# Fitting a helical minibinder to a glyoxalase-family protein

How can helices grip a surface made of β-strands and loops? This site mixes greasy and aromatic side chains, which need covering, with acidic groups and backbone atoms, which give up water only at a cost. A binder has to bury the former while finding partners for the latter.

The target is a glyoxalase/bleomycin resistance/extradiol dioxygenase family protein from Chryseomicrobium: MISKLGEVMVYVRDQDEAIRFWRDDMEFVILQDYRDGEMRWVQIAPTADAETTVILHDRAFVEKNSPDINFGTPSLLFFTPDLDALYEKLQAKGVTLGEKVQMGESKFFNFADREDNYFAIMETE

The starting design is a 68-residue minibinder: SKVKEIAQLAYDLFEAAESEEELSEAIQIVKDEFDEAYYVNGELSKEEARNLVRIIIMILREALQRLQ

This is the structural model for those sequences.
Amino acid sequence: MISKLGEVMVYVRDQDEAIRFWRDDMEFVILQDYRDGEMRWVQIAPTADAETTVILHDRAFVEKNSPDINFGTPSLLFFTPDLDALYEKLQAKGVTLGEKVQMGESKFFNFADREDNYFAIMETE
Amino acid sequence: SKVKEIAQLAYDLFEAAESEEELSEAIQIVKDEFDEAYYVNGELSKEEARNLVRIIIMILREALQRLQ
């Protein structure tokens, strides 16, 4: 019996820059920054009590050890209670943003991390 | 179905865009078609509209990734 989606893996070329993006720009929390030699596992989430978390892996390390893994960025959709306020905040921080779009009752925009991987965010309905 | 028609329009227009300006124009076309179907013609249920927006978001994300 499956109870939840626990973790999603994102492979980045520079974990320190990824931490700066997710923590400082996106205001995610860093739940864990674990190291064992060259292996580094960074766990991030929107809040400390989030059920699903994202793990930032060092792509070069993983590729060296498992070259056939799919390193493509997963298509992730995040939610926010106030899309306009978030857009203005991210714009002021210089985050790469697509345009805000409203279709019917749904409002959304896309954004990129510092490695040009794109994600989407939608206003909570 | 109207859902399939608008999704196909988004696929066709977003994949054809060769710049962020062209993609912005494509978004407006898809938005206008969506809103007409949903608000004016009653051709999309609330559930269909919600699912269709999620499909459009995915297509748009892929187009932005490609254009970078």

All structures and binding effects described here are computed, not measured.

The binder meets the site mainly through helices 2 and 3. Mutations are always in the binder, and residues numbered above 68 belong to the target. Each mutant is built from and compared with the current lead, initially the starting design.

## 1. D32E + F34M + K46E

With D32E + F34M + K46E, predicted binding is essentially unchanged. On helix 2, position 32 remains out of contact, while Met34 keeps the phenylalanine's contact with target Met103 but not Gly104. Glu46, on helix 3, puts negative charge near target Glu105, and binder Arg50 loses its salt bridge to Glu125. New contacts, including a hydrogen bond from binder Tyr38 to Glu105, may compensate. The starting design stays.

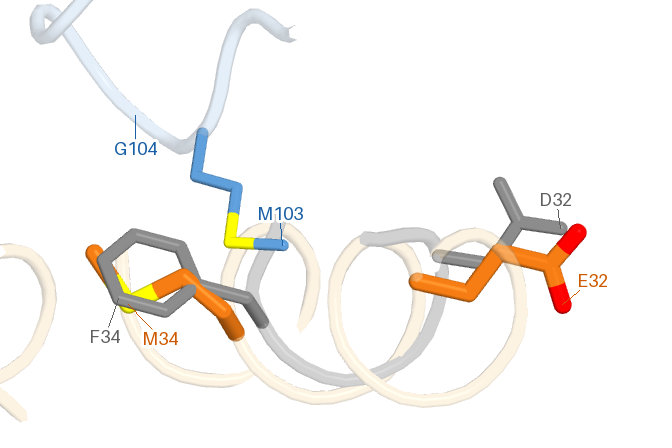
F34M and D32E with target Met103 and Gly104; close-ups show old side chains in gray, new ones in orange and target residues in blue. These views use one predicted model apiece and draw its polar contacts as dashes; only those that persist from model to model count as bonds in the text.

## 2. V53I + I56V + L60F

V53I + I56V + L60F, all on helix 3, gives much lower predicted affinity. Ile53 trades the valine's contact with target Phe108 for Met103, Val56 still meets Met103, and Phe60, like the leucine, only grazes the target. Binder residues 27, 30 and 31 lose contacts, suggesting that repacking helix 3 unsettles helix 2.

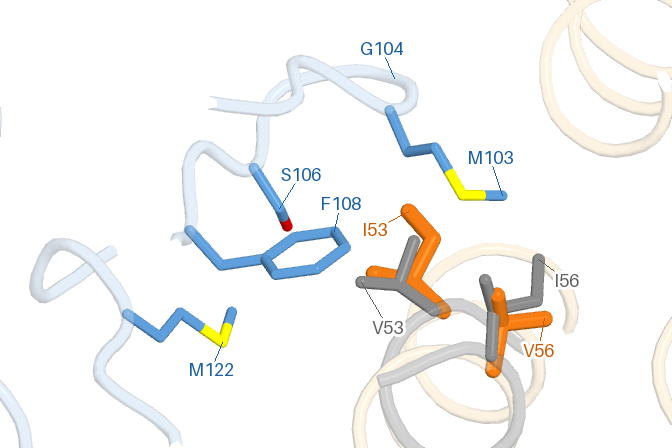
V53I and I56V with target Met103, Ser106 and Phe108.

## 3. K31E + K46Y + Q68R

The calculation disfavors K31E + K46Y + Q68R. Lys31 on helix 2 and the terminal Gln68 donate hydrogen bonds to the target backbone at Gln102 and Asp116, respectively. Their replacements touch the target but lose those bonds; a glutamate normally cannot donate to a carbonyl. Tyr46 gains a hydrogen bond to Glu125, apparently too little compensation.

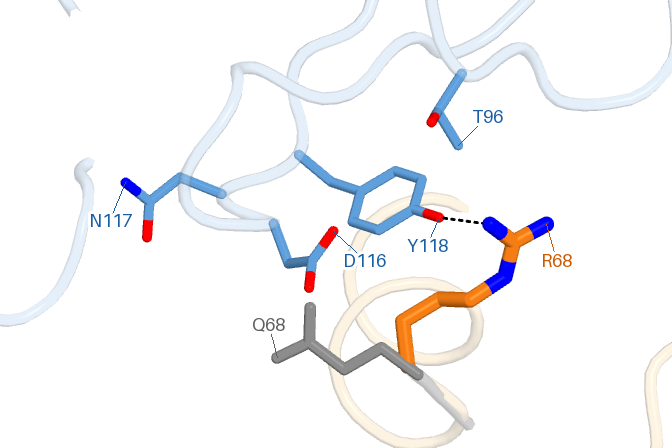
Q68R with target Asp116, Asn117 and Tyr118.

## 4. F34D + K46Y + R61D

For F34D + K46Y + R61D, predicted binding is sharply reduced, and the complex cannot be modelled reliably. In the current lead, Phe34 covers target Met103, while Arg61 on helix 3 hydrogen-bonds to the backbone of Thr73 and Tyr118. Aspartates plausibly suit neither a greasy neighbor nor an already acidic site, though the individual effects are unresolved.

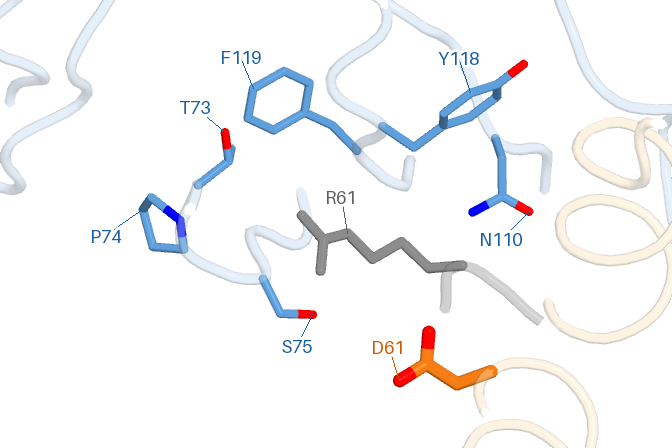
R61D, laid onto the earlier design's pose, with target Thr73, Ser75 and Tyr118.

## 5. K31D + R50S + R54A

K31D + R50S + R54A is strongly disfavored by the calculation, with no trustworthy binding mode. It removes the side chains that bond to target Gln102 and Glu125, along with Arg54, which only brushes the site. Losing so much positive charge opposite an acidic surface is a likely cause.

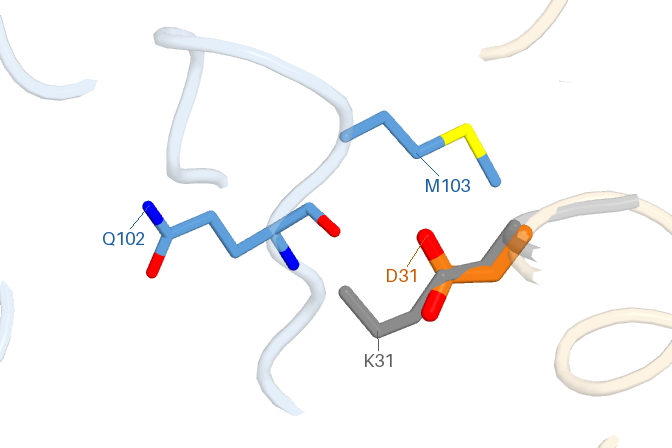
K31D with target Gln102 and Met103.

## 6. L64Y

L64Y raises predicted affinity. Near the end of helix 3, Leu64 rests against target Asn110 and Tyr118. Tyrosine keeps these contacts, reaches Gly98 and hydrogen-bonds to the Glu99 backbone. A ring tipped with a hydroxyl seems well suited to this partly polar patch. The mutant becomes the current lead.

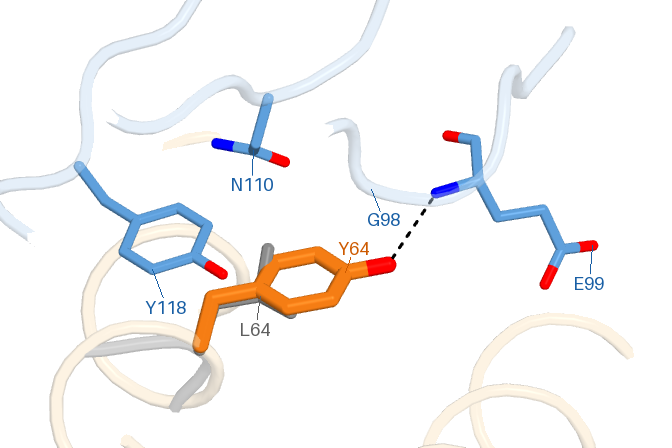
L64Y with target Gly98, Glu99, Asn110 and Tyr118.

## 7. Y64M

Predicted binding is reduced with Y64M. Methionine touches target Gly98, Asn110 and Tyr118 just as tyrosine does, but loses the bond to Glu99. Since leucine also lacks it, that bond, perhaps helped by the rigid ring, probably explains tyrosine's advantage.

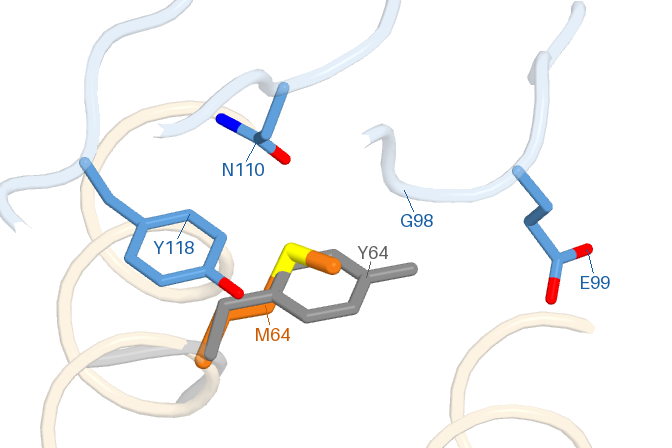
Y64M with target Gly98, Glu99, Asn110 and Tyr118.

## 8. I56L

With I56L, predicted affinity is lower. Both isomers contact target Met103 from helix 3, but binder Val30 and Lys31 now lose their packing against it, despite gains at Tyr38 and Val53. Moving a side-chain branch may be enough to disturb the fit around this methionine.

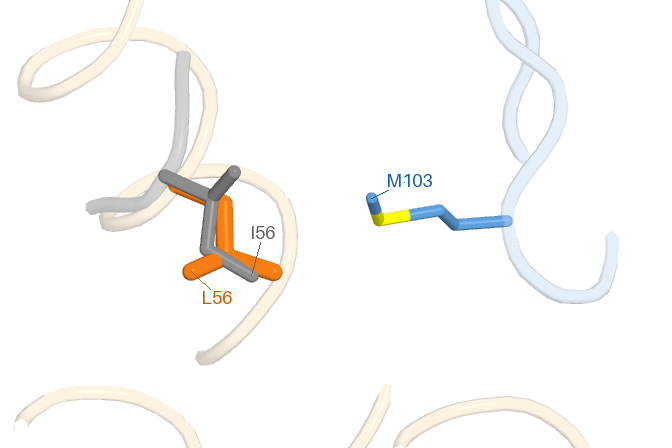
I56L with target Met103.

## 9. I27V + R54N + Q68L

I27V + R54N + Q68L reduces predicted binding. Val27 on helix 2 still meets target Val101, and position 54 stays marginal. Leu68 lies against Tyr118 but loses the glutamine's hydrogen bond to it and its contact with Asp116. That polar loss is a plausible cause, though it is not tested alone.

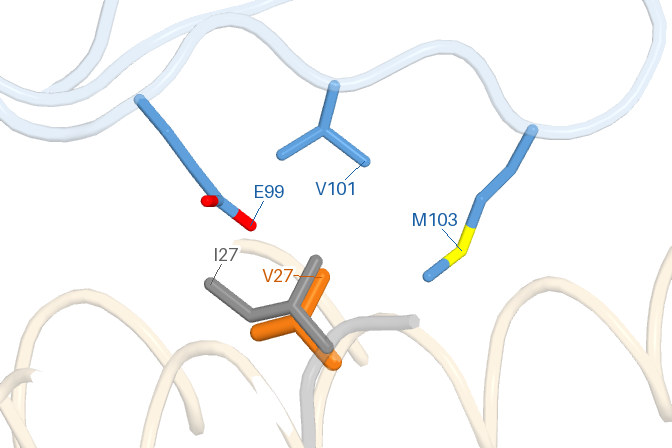
I27V with target Glu99, Val101 and Met103.

## 10. V30W

Predicted affinity is far lower for V30W. Tryptophan, like valine, contacts target Met103, but its helix 2 neighbors suffer: Ile27 leaves Val101, and Lys31 loses both Gln102 and Met103. The large indole probably wedges this stretch away from the target.

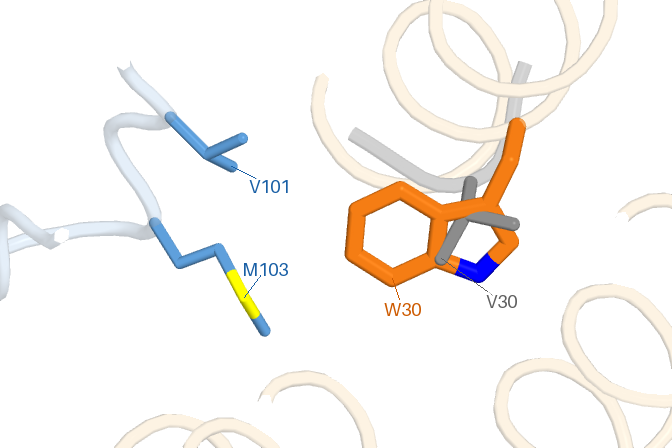
V30W with target Val101 and Met103.

## 11. F34Y + D35T + I56L

F34Y + D35T + I56L is disfavored by the calculation. Tyr34 and Leu56 still touch target Met103, but Thr35 lacks the aspartate's hydrogen bond to the Gly104 backbone. Binder residues 34, 38 and 39 also lose contacts with that glycine. A looser hold on this loop may contribute, although I56L is already unfavorable alone.

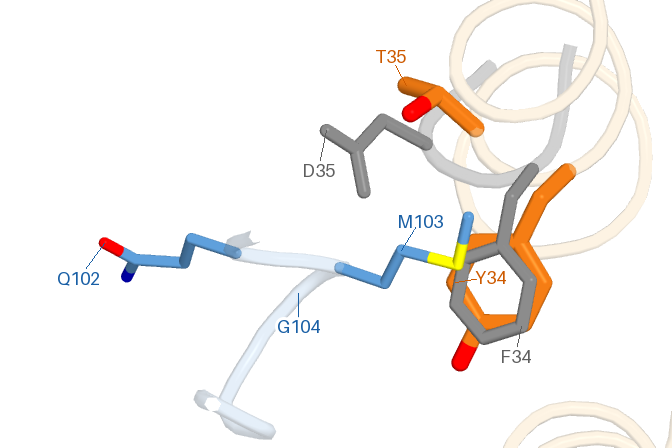
F34Y and D35T with target Gln102, Met103 and Gly104.

## 12. K31L + F34L + I57L

Under K31L + F34L + I57L, predicted binding falls steeply. Leu31 stays against target Met103 but cannot reproduce the lysine's bond to Gln102, and Leu34 loses Gly104. On helix 3, Leu57 keeps Phe108 and adds Ala120. Extra hydrophobic contact apparently cannot offset the losses, whose separate costs are unknown.

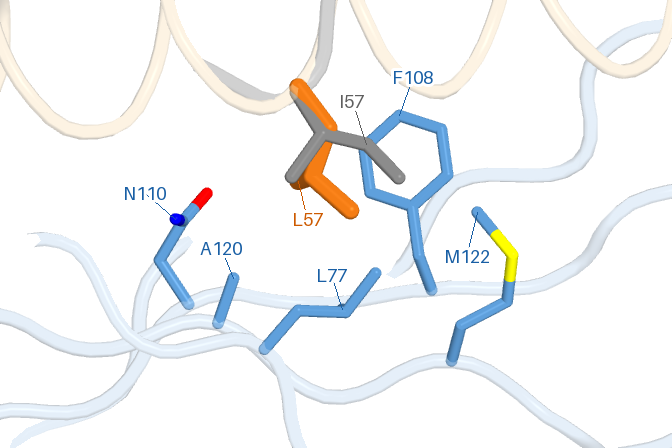
I57L with target Phe108 and Ala120.

## 13. F34H

The calculation favors F34H. The smaller, more polar ring keeps target Met103 and gives up Gly104. Meanwhile binder Tyr38 hydrogen-bonds to Glu105, and Val53 reaches Met103. Both contacts also appear in disfavored mutants, so they do not by themselves explain the gain. His34 joins Tyr64 in the current lead.

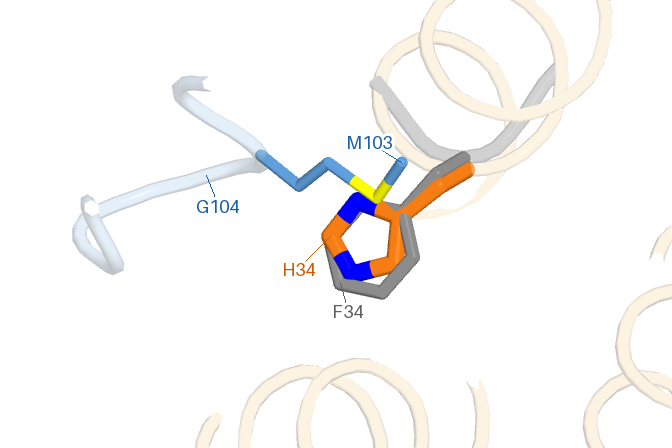
F34H with target Met103 and Gly104.

## 14. R61N

R61N leaves predicted affinity about the same. Arginine's bonds to the target backbone at Thr73 and Tyr118 give way to an asparagine bond with Asn110 and packing against Tyr118 and Phe119. The two polar arrangements seem comparable, and the current lead keeps Arg61.

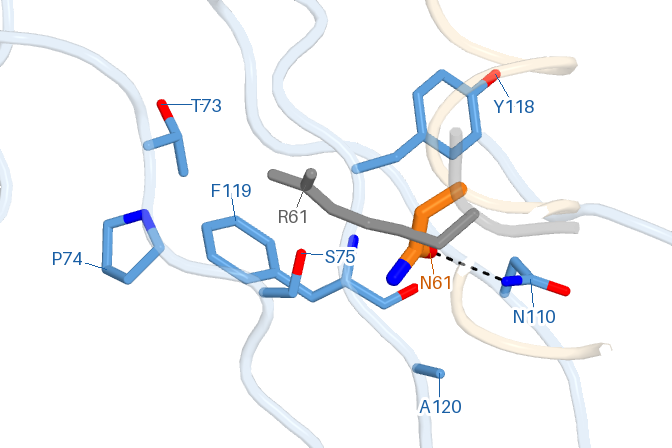
R61N with target Thr73, Asn110, Tyr118 and Phe119.

## 15. D35N + Y38A + V53I

Predicted binding is greatly reduced by D35N + Y38A + V53I. Asn35 and Ile53 preserve their predecessors' contacts, whereas Ala38 abandons target Gly104 and Glu105. Binder Tyr39 and Arg50 also lose their bonds to Gly104 and Glu125. Removing the ring from helix 2 is a likely cause, but V53I appears in the strongly disfavored mutant 2 as well.

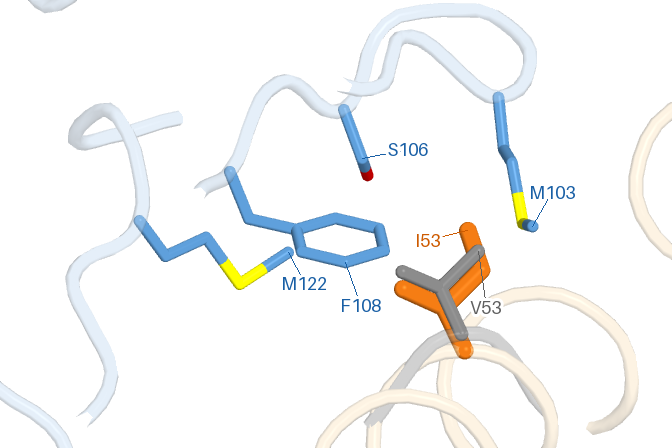
V53I with target Met103, Ser106 and Phe108.

## 16. E20R + I55E + R61N

With E20R + I55E + R61N, predicted binding is improved. On helix 2, Glu20 has no lasting target contact, but Arg20 hydrogen-bonds to Tyr118. Position 55 on helix 3 stays off the interface, Asn61 again bonds to Asn110, and binder Lys46 gains a salt bridge to Glu105. Because R61N alone is neutral, the gain probably involves the other mutations, with Arg20 the more visible candidate. All three enter the current lead.

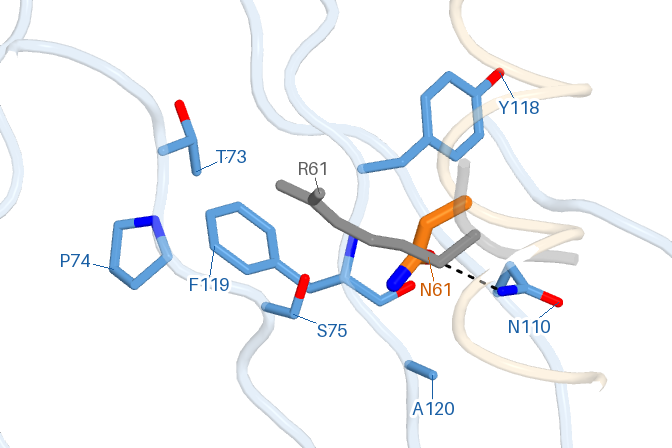
R61N with target Asn110, Tyr118 and Phe119.

## 17. S19N

S19N makes little difference to predicted binding. Neither serine nor asparagine engages the target from this binder loop, which fits a neutral exchange of small polar side chains. Ser19 stays.

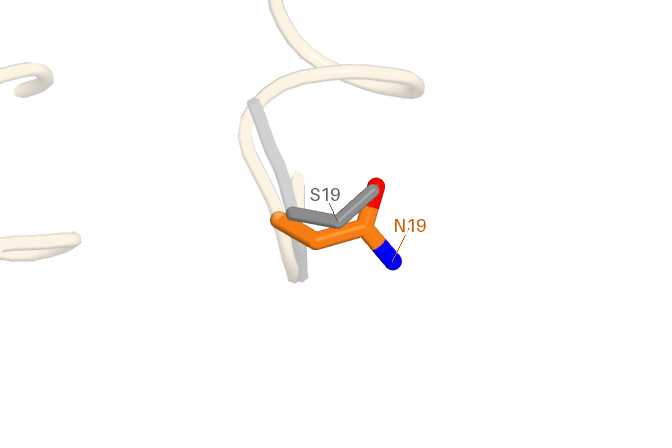
S19N, with no target residue close enough to draw.

## 18. D35E

For D35E, predicted affinity is lower. Asp35 lies against target Met103 and hydrogen-bonds to the Gly104 backbone, while glutamate only skims them. The charge is identical, so the extra methylene probably carries the carboxylate out of position.

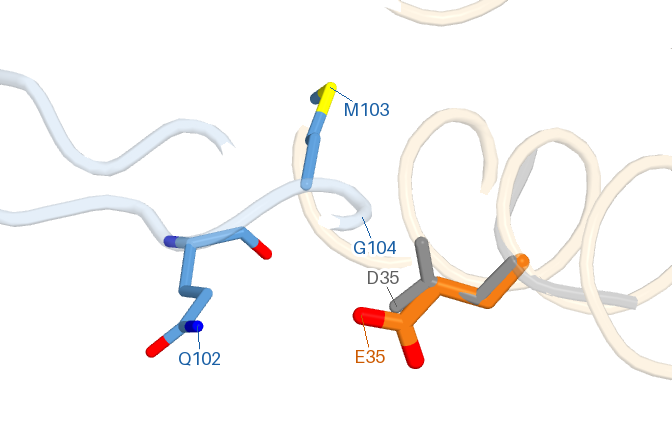
D35E with target Gln102, Met103 and Gly104.

## 19. K4A

Predicted binding is effectively unchanged by K4A. This helix 1 position makes no stable target contact with either side chain, so its charge seems to matter little. The current lead keeps Lys4.

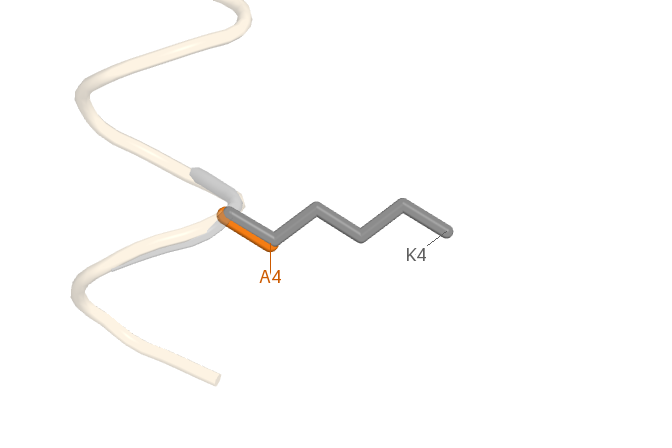
K4A, with no target residue near enough to show.

## What the predictions favor

The best design is mutant 16, carrying E20R + F34H + I55E + R61N + L64Y. Its interface is modelled with confidence, and its predicted affinity is far higher than that of the starting design.

Its sequence is: SKVKEIAQLAYDLFEAAESREELSEAIQIVKDEHDEAYYVNGELSKEEARNLVREIIMILNEAYQRLQ

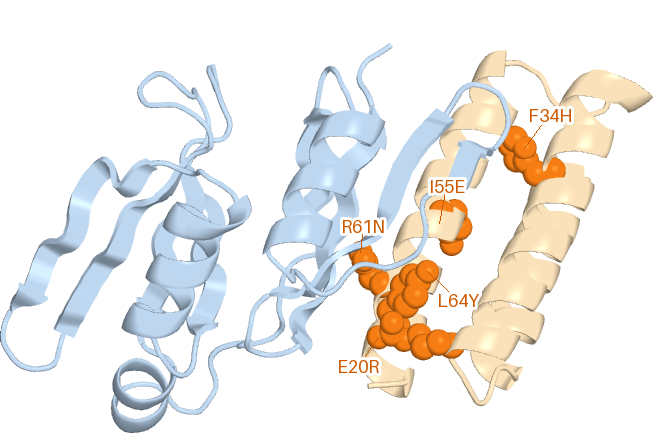
The final complex, with the target in pale blue, the binder in pale orange and side chains that differ from the start as orange spheres.

The predictions favor a closely fitted hydrophobic center. Binder Ile27, Val53, Ile56, Ile57 and Leu60 cover target Val101, Met103 and Phe108, with histidine preferred to phenylalanine at position 34. Avoid a bulky ring at position 30, and treat even an isomer swap at position 56 with caution.

Around that center, the calculation favors polar groups of suitable reach: tyrosine at 64 for the target's Glu99 backbone and aspartate at 35 for the Gly104 backbone. Arginine or asparagine serves at 61. Evidence from combined mutations also supports keeping Lys31 for Gln102, Tyr38 for Glu105, Gln68 for Asp116 and Arg20 for Tyr118.

Finally, binder Lys46 and Arg50 complement target Glu105 and Glu125 in the model. Designs are expected to fare best when they avoid stripping positive charge wholesale from this face or trading backbone hydrogen bonds for hydrophobic contact alone.